The target was a lactococcin 972 family bacteriocin from Streptomyces, possibly a single domain of it.

Target sequence: MAKVAVTASVLLAGMAVATPAQAASGVTRGHIGCFNYSYGDGISTTTVYFHNICKHTATINIWWKDGRIDYMRAATVKANGKGHLKHTGSIKSIYG

Starting binder sequence: GQEVELTDEQIKILEKLVKKLIKKTGKSISDKKIRATLKAFRDEIERIIRRLKLKLSVSDLIDVLVIIYRQLDDDDGGGNVKPRFRINLAN

Backbone model:
């Protein structure tokens, strides 16, 4: 349902603000903190793929929305590690 | 509308319920069948709402339980941090 808002960003110290690319063909890509991520427009489920591009362990937090329920899963990812998380609903927000 | 966030303890109790449900139904069943099974346990769901003092309707809790079912049923190889749930109550 909701797309990640496109934000023209000024990088602030201690906080990275990502400007996710708007996908013309249903793929959303973005960057937040240590993570590059991507996800498609799922009808009932959405899988987020992510890559920790930092040289240290970091945690990505992903919120899905399904009707009135927001739910979050997270993954702690080693330096240069990759992963994915899938859940029902659409992506509400991603923090890293 | 107001928002209710479930505590870790509440989520653990709900996970235990869903694990019993999975044992009864098996894995990889449709959302429709999961919901039908949960509706058959409406009295137990109402008791859980009262016991945990949840500010949720039966319908809202069933929605949460379906999500927990999918989390426990799916093997996506990724999540290693406890989930969080926020429910936006209807006005």
């Amino acid at each position: 349902m909701a797309k990640v808002a496109v934000t023209a960003s000024v990088l602030l110290a201690g906080m990275a603000v990502a400007t996710p690319a708007q996908a013309a063909s249903g793929v959303t890509r973005g960057h937040i903190g240590c993570f590059n991520y991507s996800y498609g427009d799922g009808i009932s489920t959405t899988t987020v793929y992510f890559h920790n591009i930092c040289k240290h362990t970091a945690t990505i937090n992903i919120w899905w929305k399904d009707g009135r329920i927001d739910y979050m899963r997270a993954a702690t990812v080693k330096a240069n590690g990759k992963g994915h998380l899938k859940h029902t609903g659409s992506i509400k927000s991603i923090y890293g | 509308g107001q928002e209710v966030e479930l505590t870790d303890e509440q989520i653990k109790i709900l996970e235990k319920l869903v694990k019993k449900l999975i044992k009864k139904t098996g894995k990889s069943i449709s959302d429709k069948k999961i919901r039908a099974t949960l509706k058959a346990f409406r009295d137990e769901i109402e008791r859980i709402i009262r016991r945990l003092k949840l500010k949720l309707s039966v319908s809202d809790l069933i929605d949460v339980l379906v999500i927990i079912y999918r989390q426990l049923d799916d093997d996506d190889g990724g999540g290693n941090v406890k989930p969080r749930f926020r429910i936006n109550l209807a006005n």

Nothing was measured in the laboratory, and every structure and outcome here was predicted by computation.

In the first round, D31K+Q71D+A90P was predicted to give a tighter binder than the starting design, and it became the running best. Helical Gln71 had only packed against the target's Arg73, whereas Asp71 formed a salt bridge with it and also hydrogen-bonded to and packed against the target's Tyr71. Loop residue Pro90 rested on the target's Arg68, which alanine had only grazed. Position 31 made no lasting contact either way. The new charge pair plausibly helped, although no replacement was tested alone.

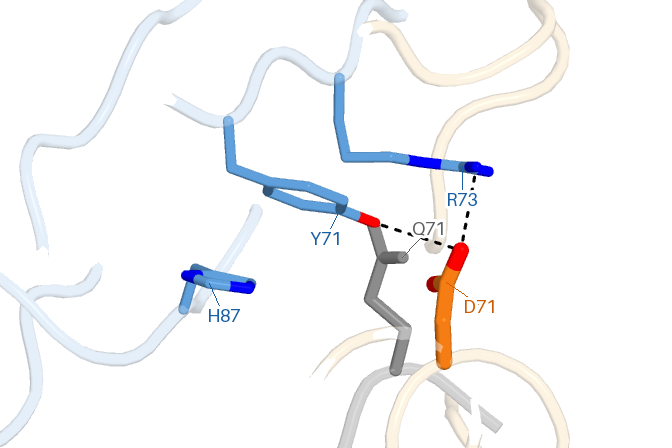
Q71D beside the target's Tyr71, Arg73 and His87, with the old side chain in gray, the new one in orange and target residues in blue. Dashes in these pictures mark polar contacts in a single prediction; only those that persist from model to model count as bonds in the text.

Against the running best, I67H+V81G won on predicted affinity and was carried forward. Helical Ile67 had packed against the target's Ile69, Tyr71 and His87. Histidine gave up Tyr71 but reached Asp66 and Thr88, and hydrogen-bonded to Asp66 and His87, suggesting that a polar ring suited this partly polar patch. In the binder's loop, Gly81 lost valine's contact with the target's Ala74, while the binder's Ile87 eased away from the target's Ile69.

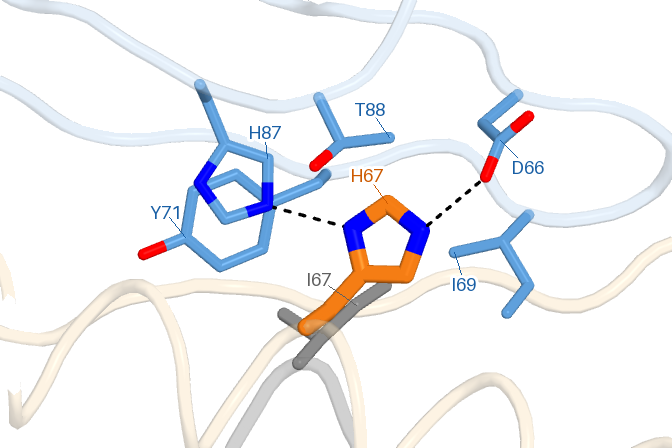
I67H among the target's Asp66, Ile69, Tyr71, His87 and Thr88.

For R70A+I87M, the computed verdict was a heavy loss, with no reliable bound arrangement. The binder's helical Arg70 had hydrogen-bonded to the target's Thr88, a bond that alanine's side chain cannot make. Ile87, in the binder's second strand, had only brushed the target's Arg68 and Ile69, so any role it had may have been in supporting the binder's fold.

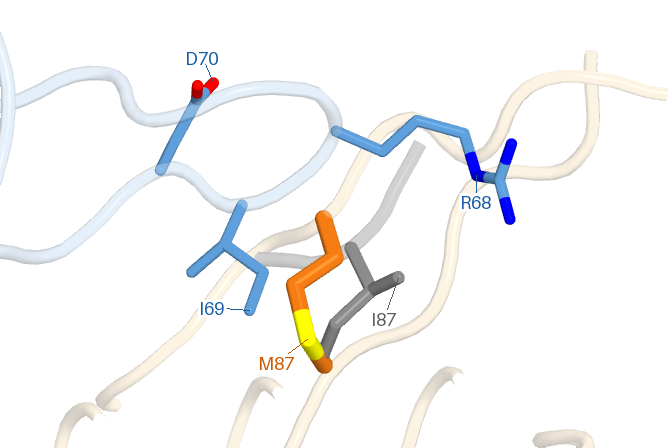
I87M, laid onto the earlier design's pose, near the target's Arg68, Ile69 and Asp70.

After G78V+R86L+P90V, the modelled interface was less stable. Leu86 preserved the binder strand's packing on the target's Trp63 and its backbone hydrogen bond to Asp70, and added packing on Asp70, but removed a positive charge near that acid. Val90 largely lost proline's contact with the target's Arg68, and loop position 78 remained peripheral.

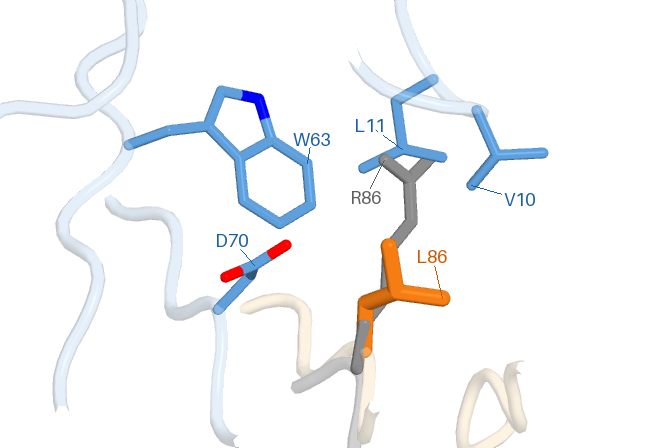
R86L with the target's Trp63, Asp70, Val10 and Leu11.

K82E+R84K+I87L likely made the binder much looser than the running best. Lys84 retained arginine's packing on the target's Trp63 and Met72 and its backbone bond to Met72, while binder positions 82 and 87 stayed marginal. The binder's His67 lost its hydrogen bond to the target's His87, but the contacts otherwise did little to explain so large a decline.

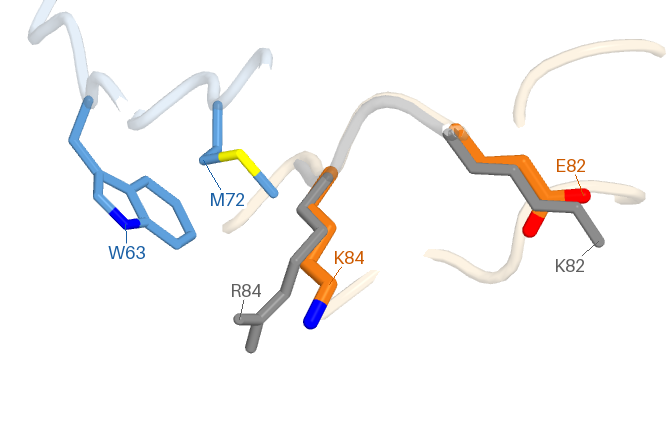
R84K and K82E near the target's Trp63 and Met72.

The D60E+I87Q+P90Y variant lost badly on predicted affinity, and no dependable complex emerged. The binder's helical Asp60 had formed a salt bridge with the target's Arg68, on which the binder's Pro90 also rested. A longer acid and a bulky ring may have disturbed that arrangement, or polar glutamine may have been a poor substitute for isoleucine in the strand.

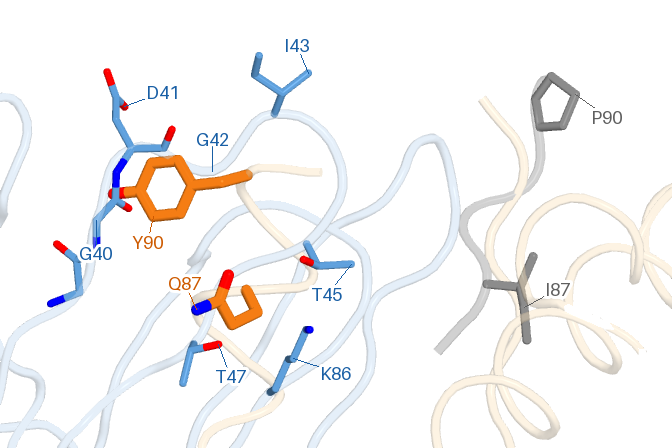
P90Y and I87Q, laid onto the earlier design's pose, with target residues including Tyr39, Asp41, Ile43 and Lys86.

The calculation for R84N+N88H returned a large loss. Asn84 kept the contacts with the target's Trp63 and Met72. Further along the binder's strand, His88 gained packing on the target's Arg68 and Asp70 and a hydrogen bond to Asp70, but lost asparagine's side-chain bond to the Arg68 backbone. The bond from the binder's His67 to the target's His87 disappeared, and the target's Ala74 switched backbone partners from the binder's Asn80 to Gly81, suggesting a wider shift in fit.

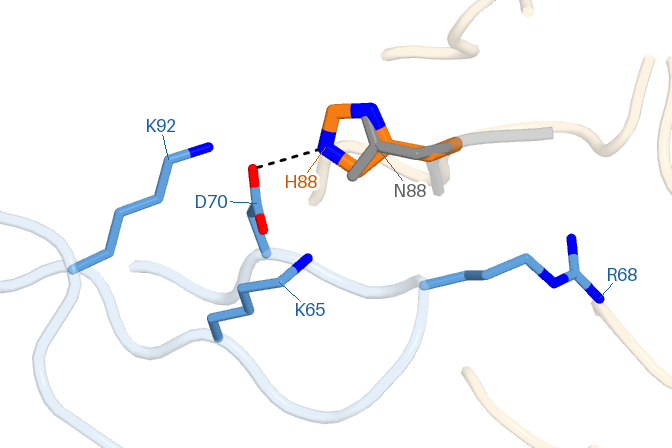
N88H among the target's Lys65, Arg68, Asp70 and Lys92.

With P83W+R86H, the interface was predicted to be less stable. Trp83 extended the binder loop's packing from the target's Tyr71 to Arg73, and the loop gained backbone bonds to the target's Ala74. His86 maintained the contacts with the target's Trp63 and Asp70. These additions did not explain the decline, which may have reflected the loss of proline's rigidity or arginine's charge.

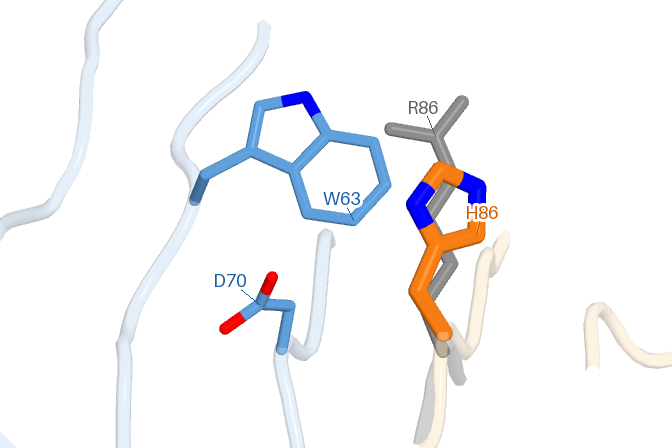
R86H beside the target's Trp63 and Asp70.

G81A+F85Y was expected to loosen binding relative to the running best. Ala81 only skimmed the target's Arg73 and Ala74, and Tyr85 packed on the target's Tyr71 as phenylalanine had, with no new target bond from its hydroxyl. Elsewhere, the binder's His67 lost its hydrogen bond to the target's His87, and the binder's Asn88 lost a backbone bond to the target's Arg68.

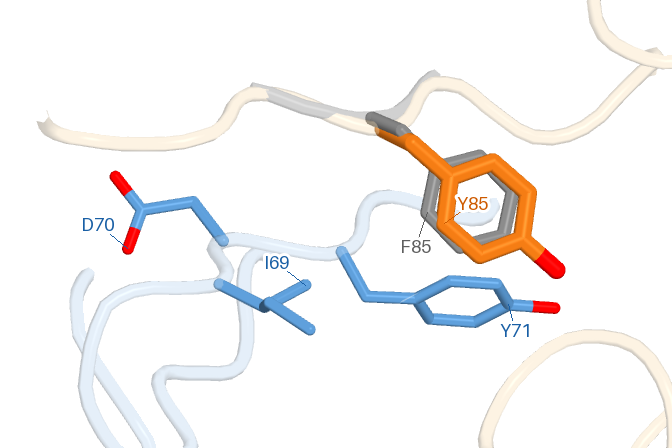
F85Y near the target's Ile69, Asp70 and Tyr71.

Against the running best, D71E+D74K+G81S lost on computed affinity. Glu71 kept aspartate's interactions and also reached the target's His87, while Ser81 added hydrogen bonds to the target's Arg73 and Ala74. However, loop residue Lys74 brought a positive charge close to the target's Arg73, where aspartate had made no sustained contact. Repulsion may have outweighed the new bonds.

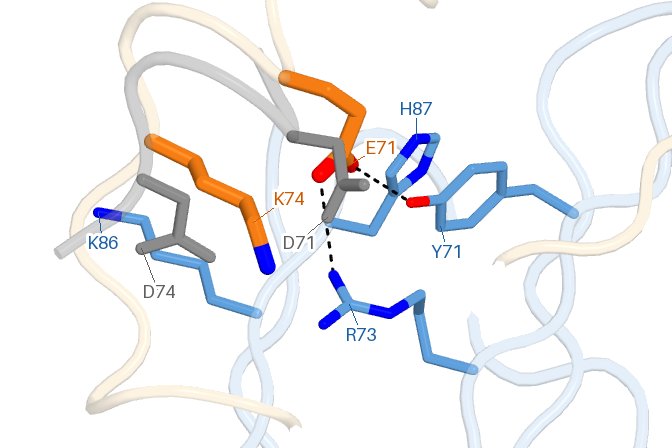
D71E and D74K with the target's Tyr71, Arg73, Lys86 and His87.

For D76E+R86A, the predicted verdict was a loss. Loop residue Asp76 had packed on the target's His84, which glutamate only grazed. Ala86 kept the backbone bond to the target's Asp70 but no longer covered Trp63, consistent with a need for a longer side chain. The binder's His67 again lost its bond to the target's His87.

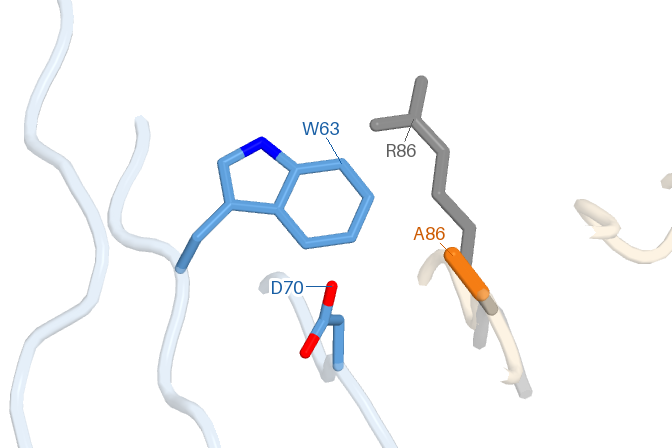
R86A beside the target's Trp63 and Asp70.

The modelled interface after D71L+N88R+L89I was less stable. Leucine at binder position 71 forfeited the salt bridge to the target's Arg73 and the hydrogen bond to its Tyr71. Arg88 gained a salt bridge with the target's Asp70 and a bond to the Gly67 backbone, but approached the like charges of Lys65 and Lys92. Binder position 89 stayed marginal, and the bond between the two chains' histidines was lost.

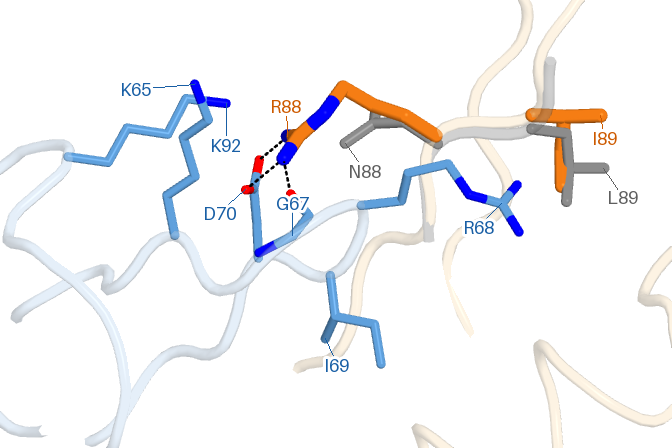
N88R and L89I with target residues including Lys65, Arg68, Asp70 and Lys92.

D60R+D63Q+R86Y likely made the binder far looser, leaving its placement uncertain. Arg60 put a positive charge where aspartate had paired with the target's Arg68, a plausible source of repulsion. The binder's helical Asp63 had packed on the target's Ile69, and its Arg86 on the target's Trp63, so the damage could not be assigned to one site.

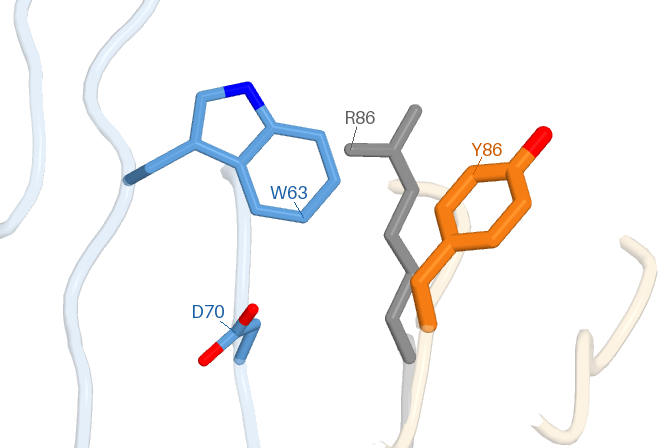
R86Y, laid onto the earlier design's pose, beside the target's Trp63 and Asp70.

The R70S+F85S+R86L variant lost heavily on predicted affinity and also lacked a credible bound structure. R86L had still allowed a modelled complex earlier, which cast suspicion on the serines. They removed the long side chain that had reached the target's Thr88 and the aromatic ring that had lain against the target's Tyr71.

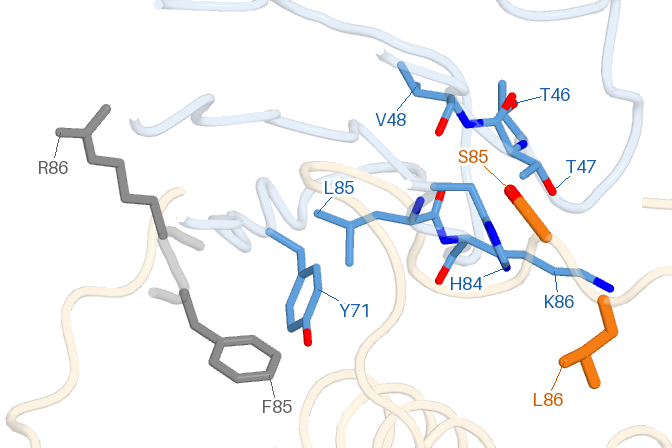
F85S and R86L, laid onto the earlier design's pose, with target residues including Tyr71, His84, Leu85 and Lys86.

For D76N+G79A+N80T, the computed verdict was a gain, and this variant became the running best. Asn76 exchanged packing on the target's His84 for packing on Leu85 and a hydrogen bond to the Lys86 backbone. Thr80 kept the bonds to the target's Ala74 and Thr76, though not the packing on Ala75. Ala79 lost glycine's backbone bond to the target's Arg73, but the binder's Pro83 now packed against that arginine. Together, the replacements appeared to seat the loop better against the target's strands.

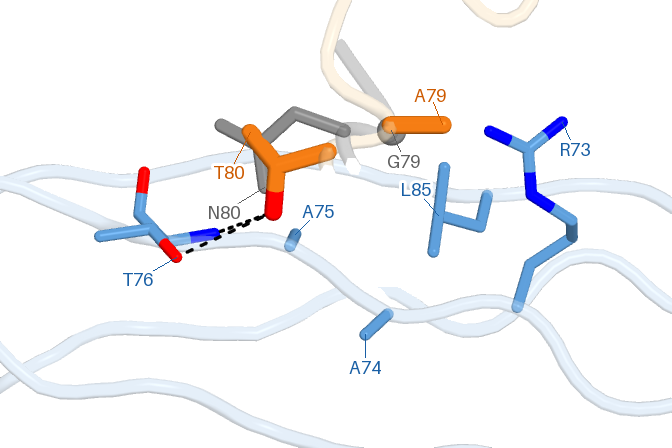
N80T and G79A with the target's Arg73, Ala74, Ala75, Thr76 and Leu85.

After R70V+R84V+N88D, the interface was predicted to be less stable. The binder's Arg70 had by then only brushed the target's Thr88, and valine packed on the target's His87 instead. Val84 retained the contacts with the target's Trp63 and Met72. Asp88 kept the backbone pairing with the target's Arg68 but lost asparagine's other hydrogen bonds to Arg68 and Asp70, plausibly because a carboxylate cannot donate them.

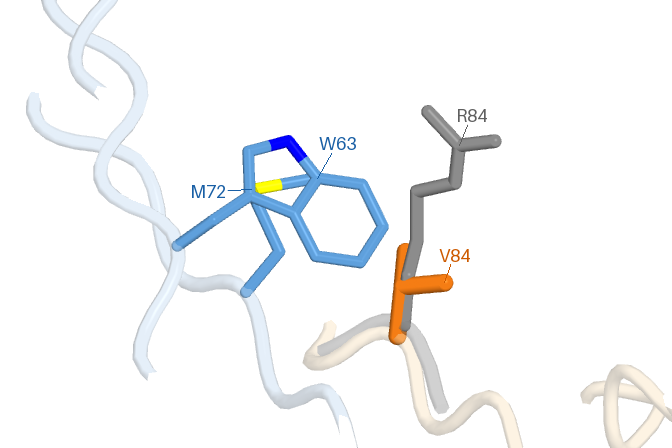
R84V beside the target's Trp63 and Met72.

The best design overall combined D31K+I67H+Q71D+D76N+G79A+N80T+V81G+A90P. It was predicted to bind far better than the starting design, through a confidently modelled interface.

Final binder sequence: GQEVELTDEQIKILEKLVKKLIKKTGKSISKKKIRATLKAFRDEIERIIRRLKLKLSVSDLIDVLVHIYRDLDDDNGGATGKPRFRINLPN

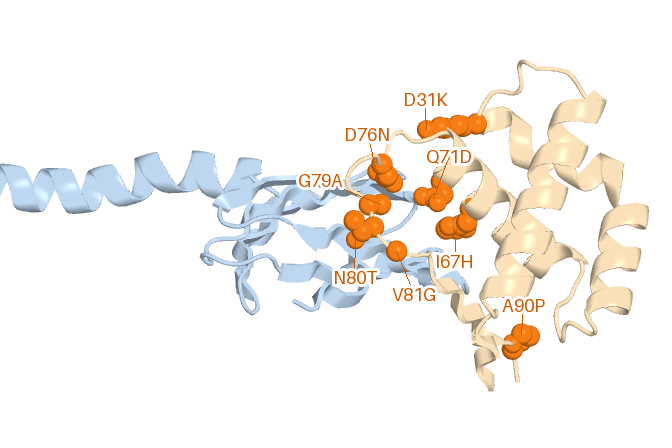
The final complex, with the target in pale blue, the binder in pale orange and the side chains that differ from the start as orange spheres.

The predictions favored a binder strand paired with the target's backbone at Arg68, Asp70 and Met72. Along this strand, they favored Arg84 and Arg86 over the target's Trp63, Phe85 against its Tyr71, Ile87 against its Ile69, and a neutral hydrogen-bond donor, Asn88, beside its Arg68 and Asp70. On the binder's helix, they favored short acids at 60 and 71 for the target's Arg68 and Arg73, and histidine at 67 to bridge the target's Asp66 and His87. In the binder's loops, they favored small polar residues at 76 and 80 to bond with the target's backbone, glycine at 81, and prolines at 83 and 90 for packing.

The predictions disfavored positive charges near the target's Arg68, Arg73 or Lys65, removal of the binder's Arg70, and even conservative replacements in the paired strand. Added contacts did not by themselves ensure a gain. Because every round combined replacements, these preferences remained inferences at the level of single residues.